Editing a nanobody against a HicB family protein

Our target is a HicB family protein from Peribacillus deserti: MGGEQMPFYQFYALVEPREDAFFVKFPDIKSCFAEGKTRTEAVTLAEDTLGAYLSFCEDERTEIPEPSSESDIEVIQGTSLVQVQVNTDQYKGRTP

Our starting nanobody, numbered sequentially rather than by an antibody scheme, is: QVQLQESGGGLVQPGGSLRLSCAASGSQIYDFEFGWYRQDPGKGRELVALINPFFVRRYAGSVKGRFTISRDNAKNTVYLEMSSLKPEDTAVYYCNAKRLTSSGTLEDFWGQGTQVTVSS

Folding the sequences together gives this model.
């Protein structure tokens, strides 16, 4: 089936432990970040934020940043890198 | 720097409604994520609701369908509309504002809280 398109994206996120929480941010997308009490919760919330943002970009035809490669991202001590994958079809119908 | 002031708390009967406001000063709010958190004495803070700069909203399961977060960037104010209030909603409610700077540093601001009491 020529022309069929899968709206899948992958972006790296940085996970920063904090006193009573985990903070997750995307080096390529400053407006996308999340915080949760556990690492898993924080990453899940970050995934949802990324999906909503990218779905909004698709709907508005706004340019989506090109994801950085792992080697282009500075990881400081105490943080970790995780790749976050989203399917923007799952976020359609959400409004900003 | 950025300062947050909550208002609109008070005493209300079960099933009642309240509207909390969080007025920000010291910066425009268009690029902040805002949250409402609540805390009982001797317990940790619980997330209630979030709204990001793109108006994407999130709610704790315990308040979903009853509470609505909104923002008015022109008035530098964020709101929490609370309906169908229950005694377990009794808490101090805090406004939180988070933003990443261009260098990737987290700015994280808190208000001083407003008391909500749901009681007969």
């Amino acid at each position: 089936m020529g022309g069929e398109q899968m709206p899948f994206y992958q972006f790296y996120a940085l996970v920063e432990p904090r006193e009573d929480a985990f903070f997750v941010k995307f080096p390529d997308i400053k407006s996308c970040f999340a915080e949760g009490k556990t690492r898993t919760e924080a990453v899940t919330l970050a995934e949802d934020t990324l999906g909503a943002y990218l779905s909004f970009c698709e709907d508005e035809r706004t340019e989506i940043p090109e994801p950085s490669s792992e080697s282009d991202i500075e990881v400081i001590q105490g943080t970790s890198l995780v790749q976050v994958q989203v399917n923007t079809d799952q976020y359609k119908g959400r409004t900003p | 720097q950025v300062q947050l002031q909550e208002s609109g708390g008070g005493l209300v009967q079960p099933g009642g409604s309240l509207r909390l406001s969080c007025a920000a000063s010291g910066s425009q709010i268009y690029d902040f994520e805002f949250g409402w958190y609540r805390q009982d004495p001797g317990k940790g803070r619980e997330l209630v609701a979030l709204i990001n700069p793109f108006f994407v909203r999130r709610y704790a399961g315990s308040v979903k369908g009853r509470f609505t977060i909104s923002r008015d960037n022109a008035k530098n104010t964020v709101y929490l509309e609370m309906s169908s209030l229950k005694p377990e909603d009794t808490a101090v409610y805090y406004c939180n504002a988070k933003r990443l700077t261009s260098s990737g540093t987290l700015e994280d601001f808190w208000g001083q809280g407003t008391q909500v009491t749901v009681s007969s």

The structures and binding changes we discuss are all computed predictions, not laboratory measurements.

If the binder takes on Y30K, in CDR1, its engagement with the target will likely be preserved. Neither the tyrosine nor the lysine keeps up a contact with the target, which probably explains why such different side chains are interchangeable. The starting design remains the current lead.

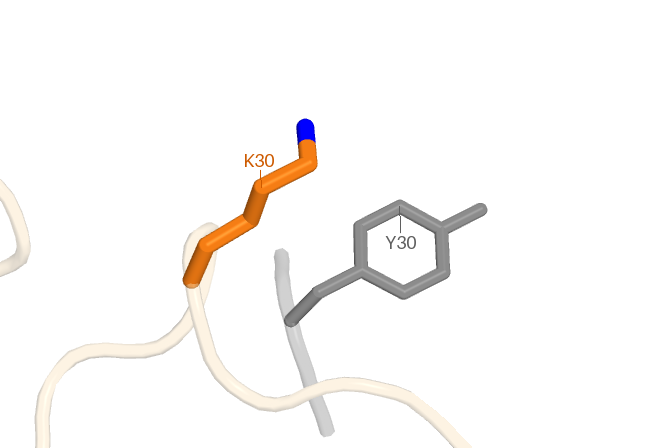
Y30K, with the old side chain gray and the new one orange; target residues are blue in close-ups, but none is near enough to appear here. Only one of the repeated predictions is pictured each time, with dashes for its possible hydrogen bonds; a bond that most other predictions lack is treated as absent in the text.

With F55Y, in CDR2, the binder is predicted to perform like the current lead. The phenylalanine only grazes target P96, while the tyrosine rests against it. The pose shifts, adding contacts such as a hydrogen bond from binder N52 to target T49, but separating binder V56 from target A52. The rearrangement brings no clear benefit, so the lead stands.

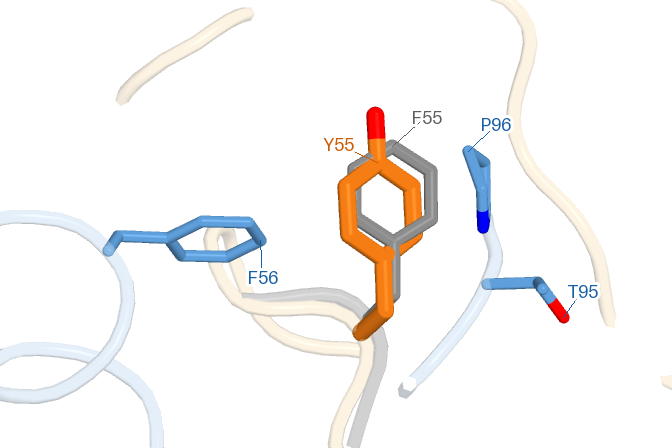
F55Y near target F56, T95 and P96, with the old binder laid onto the new pose.

V56L in CDR2 together with L100P in CDR3 likely makes a far looser binder than the current lead. Beforehand, the valine touches target A52 and the leucine lies against target F23, K25 and F33. Afterwards, the binder cannot be placed reliably. Proline may both remove hydrophobic contact and distort the loop, but we cannot separate the two edits. Neither is kept.

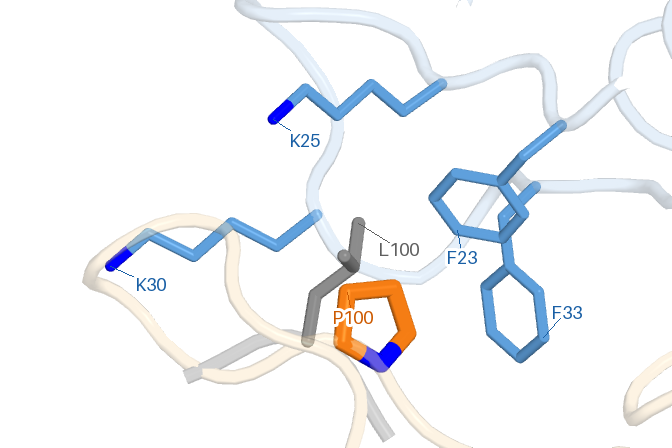
L100P beside target F23, K25, K30 and F33.

If the binder takes on F54G in CDR2 and T101R in CDR3, its engagement will likely be severely impaired. The phenylalanine sits against target S31, Y53 and F56, the threonine just brushes target K30, and the edited binder has no dependable pose. Losing a whole aromatic ring is a plausible cause, though placing arginine near a lysine could also hurt. The pair is dropped.

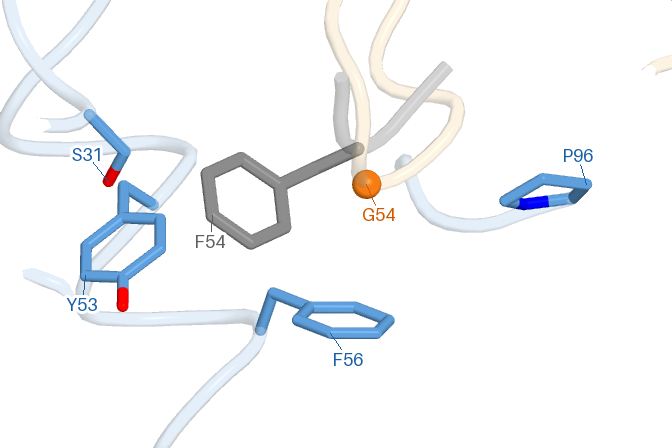
F54G beside target S31, Y53, F56 and P96.

With G104F, in CDR3, the binder is predicted to outperform the current lead. Glycine offers only a backbone hydrogen bond to target K25. Phenylalanine keeps that bond and lays its ring against target K25, F26, P27 and K30. Remember that lysine has a long hydrocarbon stem, so even a charged patch can accommodate a ring. This added packing seems to outweigh a lost contact between binder F54 and target F56. We carry G104F forward.

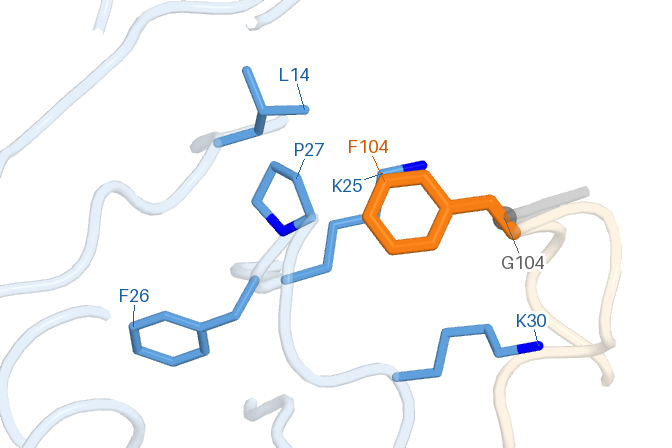
G104F among target L14, K25, F26, P27 and K30.

R99S, also in CDR3, likely makes the binder neither tighter nor looser than the current lead. Both side chains only skim target F33. Elsewhere, binder F54 gains contact with target T49, while the losses include salt bridges from binder R58 to target D48 and from binder D108 to target R18. So a modelled salt bridge can vanish without an evident cost. The edit is not retained.

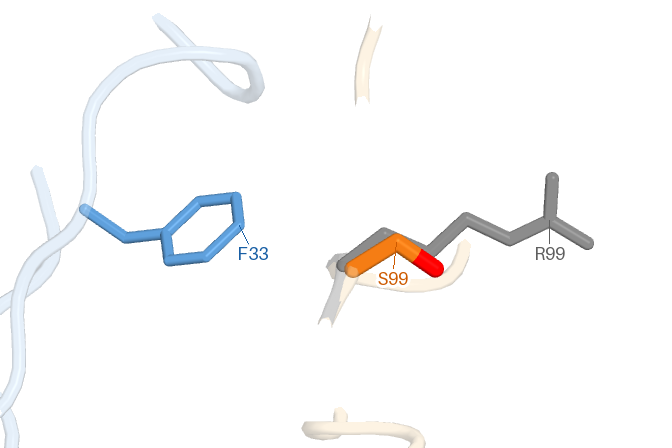
R99S near target F33.

If the binder takes on L50I, in CDR2, its engagement will likely stay about the same. Neither isomer holds a lasting contact with the target in this comparison, so moving the branch point presumably changes little at the interface. Leucine stays.

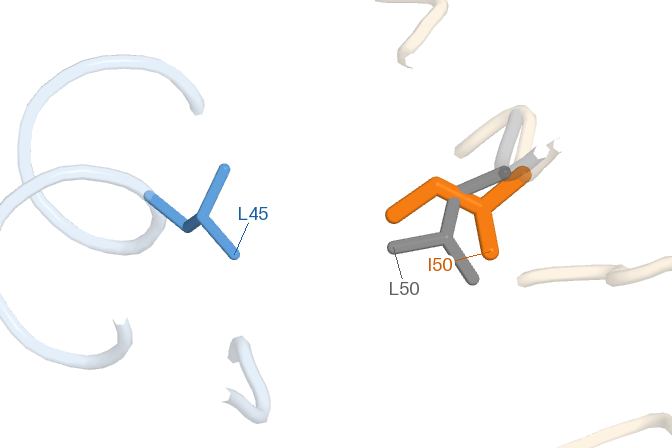
L50I near target L45.

With F55Y and T101S together, the binder is predicted to outperform the current lead. Either ring at position 55 rests on target P96, and serine, like threonine, hardly reaches target K30. The differences lie elsewhere: binder R57 gains a hydrogen bond to the backbone of target P96, binder F54 meets target T49, and binder D108 loses its salt bridge to target R18. F55Y alone is neutral in the starting design, but that is a different background, so we cannot credit either edit individually. Both join the lead.

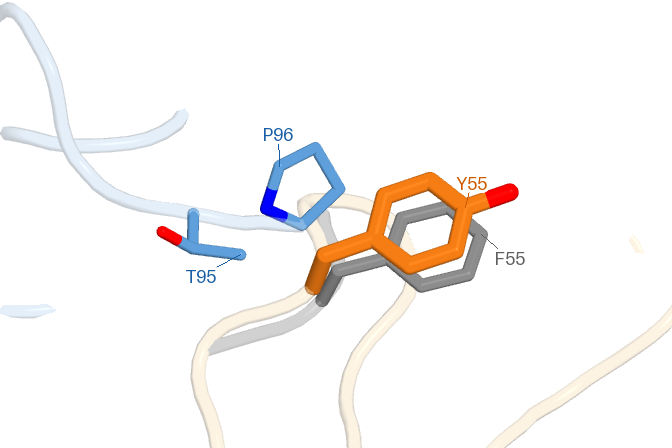
F55Y beside target T95 and P96.

F54D likely makes a looser binder than the current lead. The phenylalanine nestles among target S31, C32, T49, A52 and Y53, whereas aspartate manages only a glancing contact with Y53. The neighbouring hydrogen bonds from binder N52 and R57 disappear too. A short, charged side chain appears poorly suited to this uncharged patch, and we keep the phenylalanine.

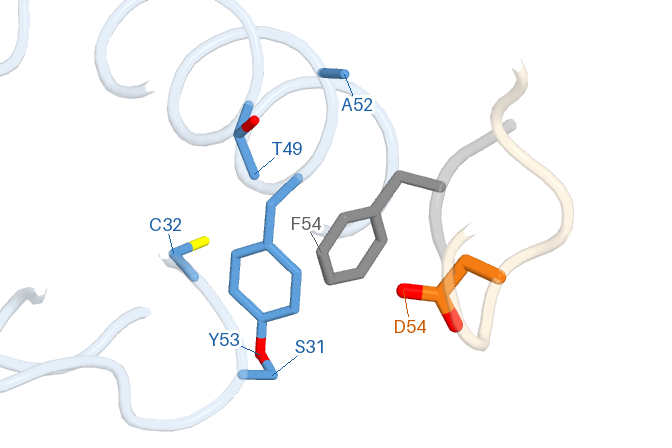
F54D among target S31, C32, T49, A52 and Y53.

If the binder takes on F54Y, its engagement will likely be preserved. Tyrosine still lies against target S31, A52 and Y53, trades C32 and T49 for target F56, and adds a hydrogen bond to S31. This suggests that the ring does the useful work and the hydroxyl brings no net advantage. The current lead is unchanged.

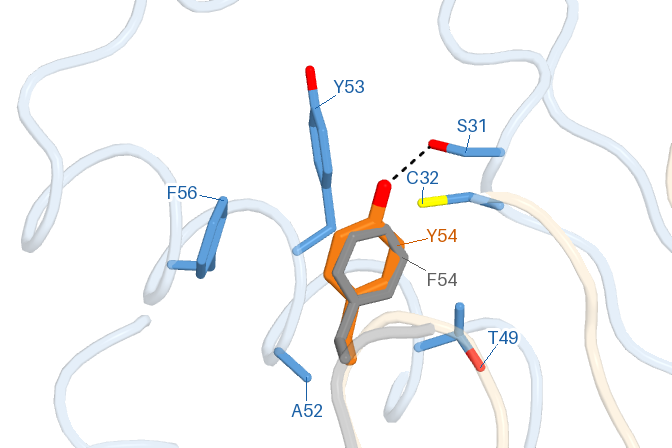
F54Y among target S31, C32, T49, A52, Y53 and F56.

With L100F and S102L, both in CDR3, the binder is predicted to fall far short of the current lead. Leucine 100 sits by the target's F23 and F33 rings, and serine 102 lightly touches target K30. With both enlarged, no trustworthy pose emerges. Crowding is a reasonable guess, though either edit could be responsible. We keep neither.

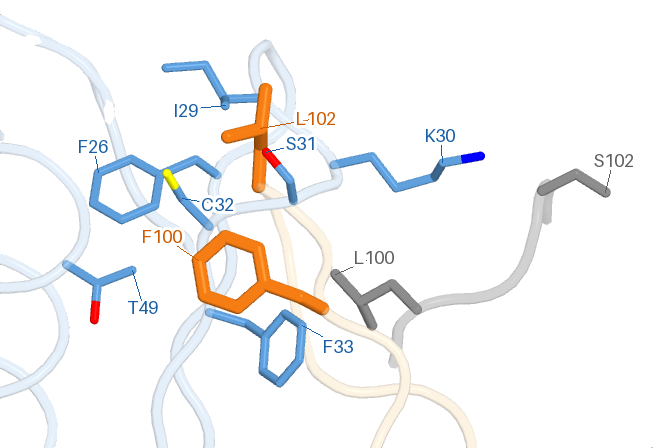
L100F and S102L laid onto the earlier design's pose, near target residues including F26, K30, S31 and F33.

K98E, in CDR3, likely makes a far looser binder than the current lead. The lysine leans on target F33, and in the starting design it also forms a salt bridge with target E35. The glutamate version cannot be positioned with confidence. Reversing the charge probably sets up repulsion with E35, and the lysine stays.

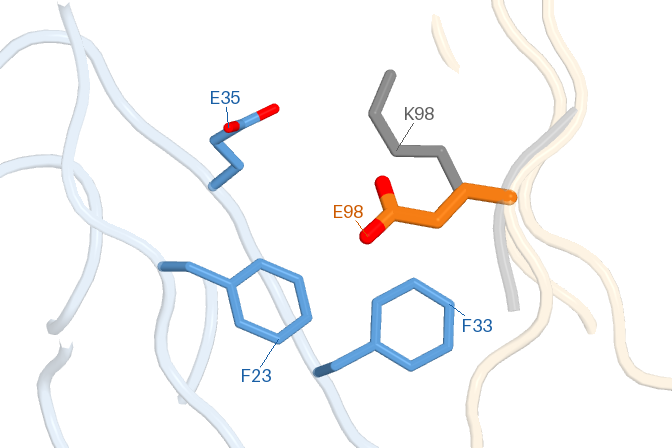
K98E laid onto the earlier design's pose, near target F23, F33 and E35.

If the binder takes on L106D, further along CDR3, its engagement will likely be greatly weakened. Leucine makes a hydrophobic contact with target F23, and with aspartate the placement of the binder becomes uncertain. A carboxylate is costly to strip of water, and an aromatic face presumably offers little in return. The edit is set aside.

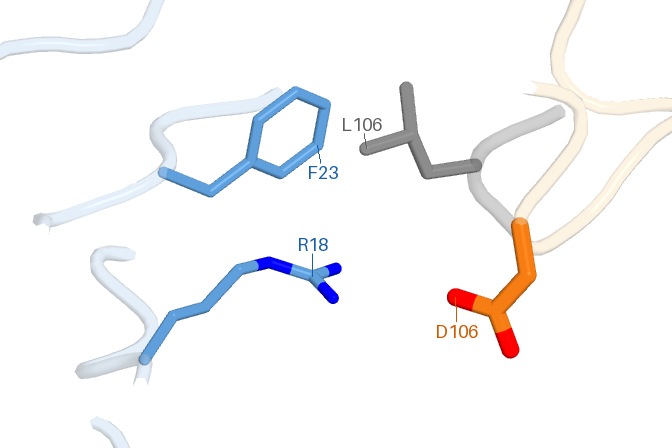
L106D laid onto the earlier design's pose, near target R18 and F23.

With E33Q, in CDR1, the binder is predicted to outperform the current lead by a wide margin. Both side chains lie against target F33, and the only new contact is between binder L50 and target L45. The contacts alone hardly explain so large a gain. Glutamine keeps nearly the same shape without the charge, so it may be easier to bury against an aromatic ring. E33Q goes into the lead.

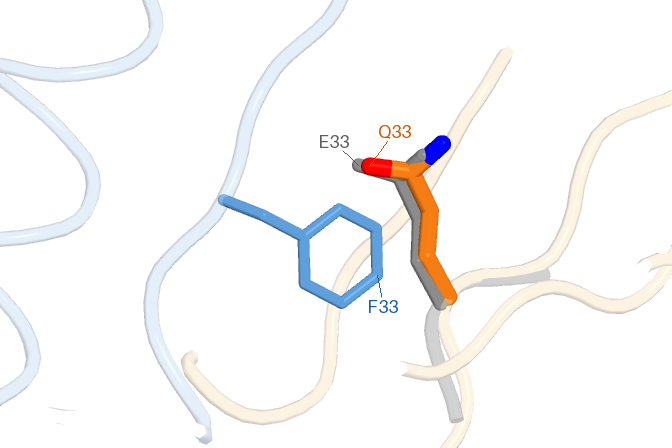
Binder edit E33Q beside target F33.

N52S, in CDR2, likely makes a much looser binder than the current lead. Asparagine forms a hydrogen bond with target T49, while serine holds no consistent contact, and binder F54 loses touch with T49 as well. Serine can make hydrogen bonds, but it is probably too short to make this one. We keep asparagine.

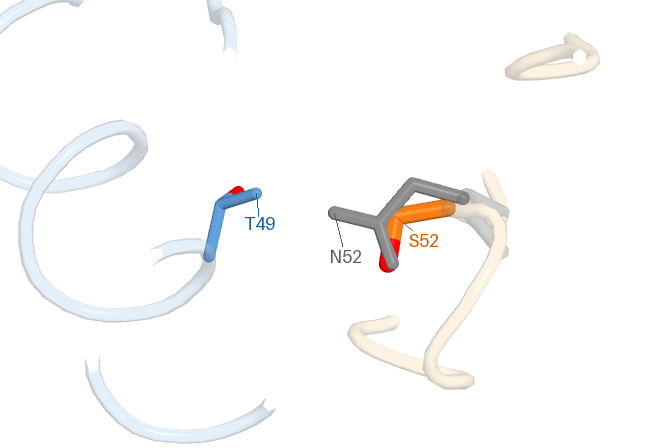
N52S near target T49.

If the binder takes on F54I, its engagement will likely be severely impaired. Phenylalanine covers target S31, T49, A52 and Y53, whereas isoleucine reaches only target Y53 and F56. Binder L50, N52 and V56 lose contacts too, including the hydrogen bond to target T49. Set beside the aspartate and tyrosine designs, this suggests that being hydrophobic is not enough and that the site prefers a flat ring. The lead stands.

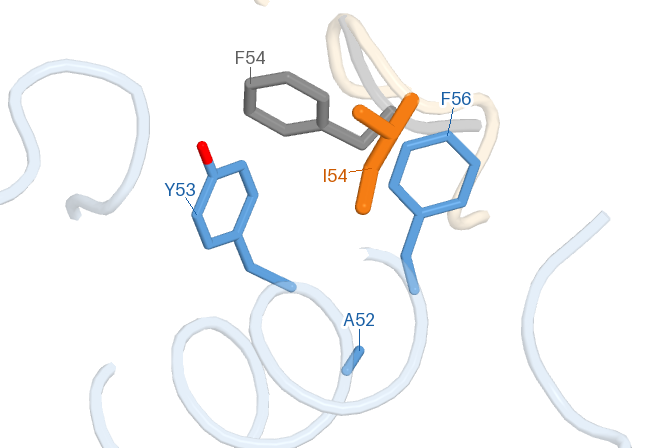
F54I near target A52, Y53 and F56, with the old binder laid onto the new pose.

With R58Y in CDR2 and R99Y in CDR3, the binder is predicted to underperform the current lead by a long way. Tyrosine 58 keeps the arginine's contact with target L45 but forfeits its salt bridge to target D48. Position 99 still only skims target F33, and binder L50 comes away from target L45. The lost charge pair is a natural suspect, although the two edits are not separated. Neither is carried forward.

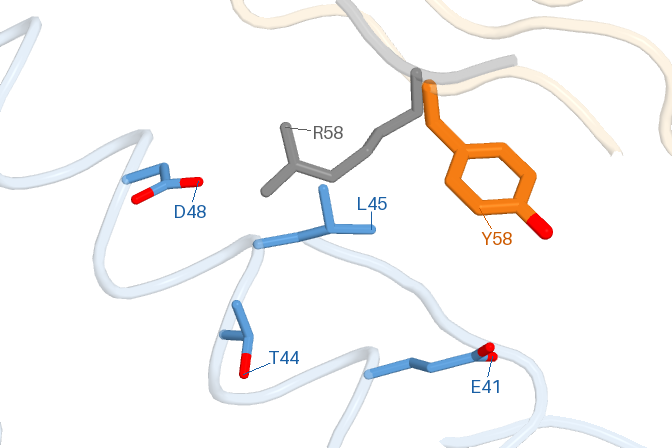
R58Y beside target E41, T44, L45 and D48.

Y55R with R58T likely makes a far looser binder than the current lead. Position 55 still rests on target P96 and position 58 on target L45, but the salt bridge to target D48 and the contact from binder L50 are again gone. Both designs that remove R58 thus point to a preference for arginine beside this acidic helix. We should be cautious, since each has a second edit and the R99S design loses the same bridge harmlessly. The pair is dropped.

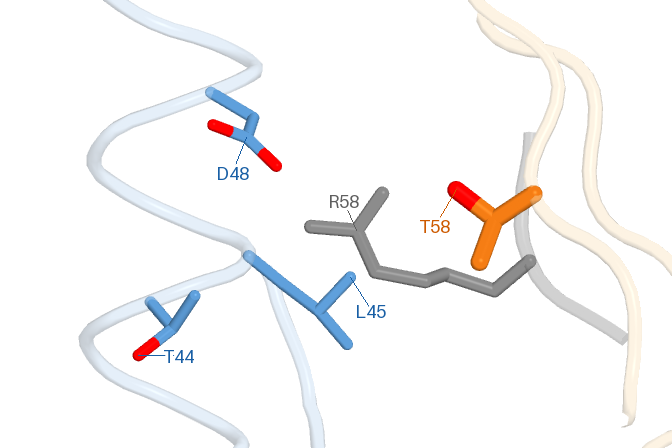
R58T beside target T44, L45 and D48.

If the binder takes on Y55G and V56A, its engagement will likely be impaired. Tyrosine rests on target P96 and valine on target D48, whereas glycine merely grazes P96 and alanine brushes target A52 and P96. Binder N52 also loses its hydrogen bond to target T49. Trimming both side chains probably leaves CDR2 less well seated, though we cannot divide the cost between them. Neither edit is kept.

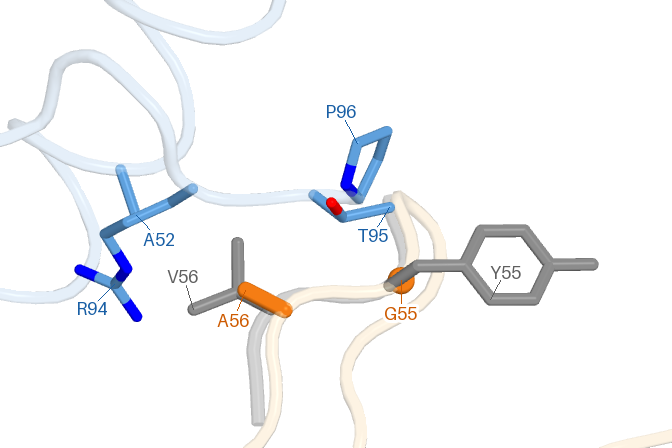
Y55G and V56A near target A52, R94, T95 and P96, with the old binder laid onto the new pose.

The best design overall carries E33Q, F55Y, T101S and G104F, and it is predicted to bind far better than the start, with a confidently modelled interface: QVQLQESGGGLVQPGGSLRLSCAASGSQIYDFQFGWYRQDPGKGRELVALINPFYVRRYAGSVKGRFTISRDNAKNTVYLEMSSLKPEDTAVYYCNAKRLSSSFTLEDFWGQGTQVTVSS

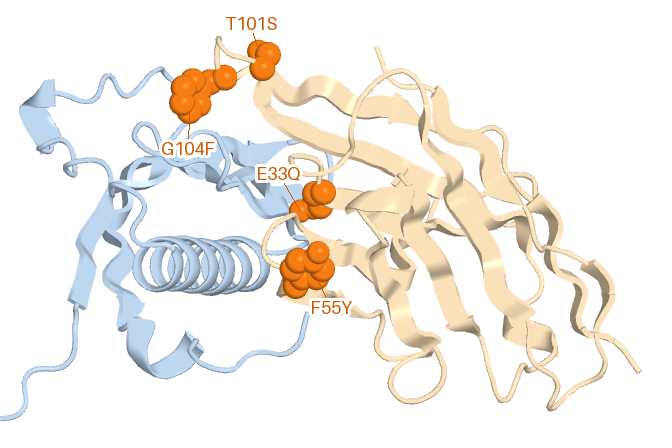
The whole final complex, with the target pale blue, the binder pale orange and the side chains that differ from the start as orange spheres.

So what does this target want from a binder? On its strands, the predictions favor uncharged contact with target F23 and F33, supplied by binder Q33, L100 and L106. They also favor lysine at binder position 98, lying on target F33 near the acidic E35. At binder position 104 they favor phenylalanine, which covers target P27 and K30 while the backbone bonds to target K25.

Along the target's helices, CDR2 carries the interface. Here the predictions favor an aromatic ring at binder position 54 and an asparagine at 52 that can reach target T49. More tentatively, because the evidence comes from paired edits, they favor arginine at 58 beside target D48, a ring at 55 against target P96, and valine at 56.

The changes they argue against are negative charge at binder positions 33, 54, 98 and 106, shortening position 52, and replacing the ring at 54 with a branched side chain. Proline or extra bulk at position 100 also looks risky, though neither is assessed alone.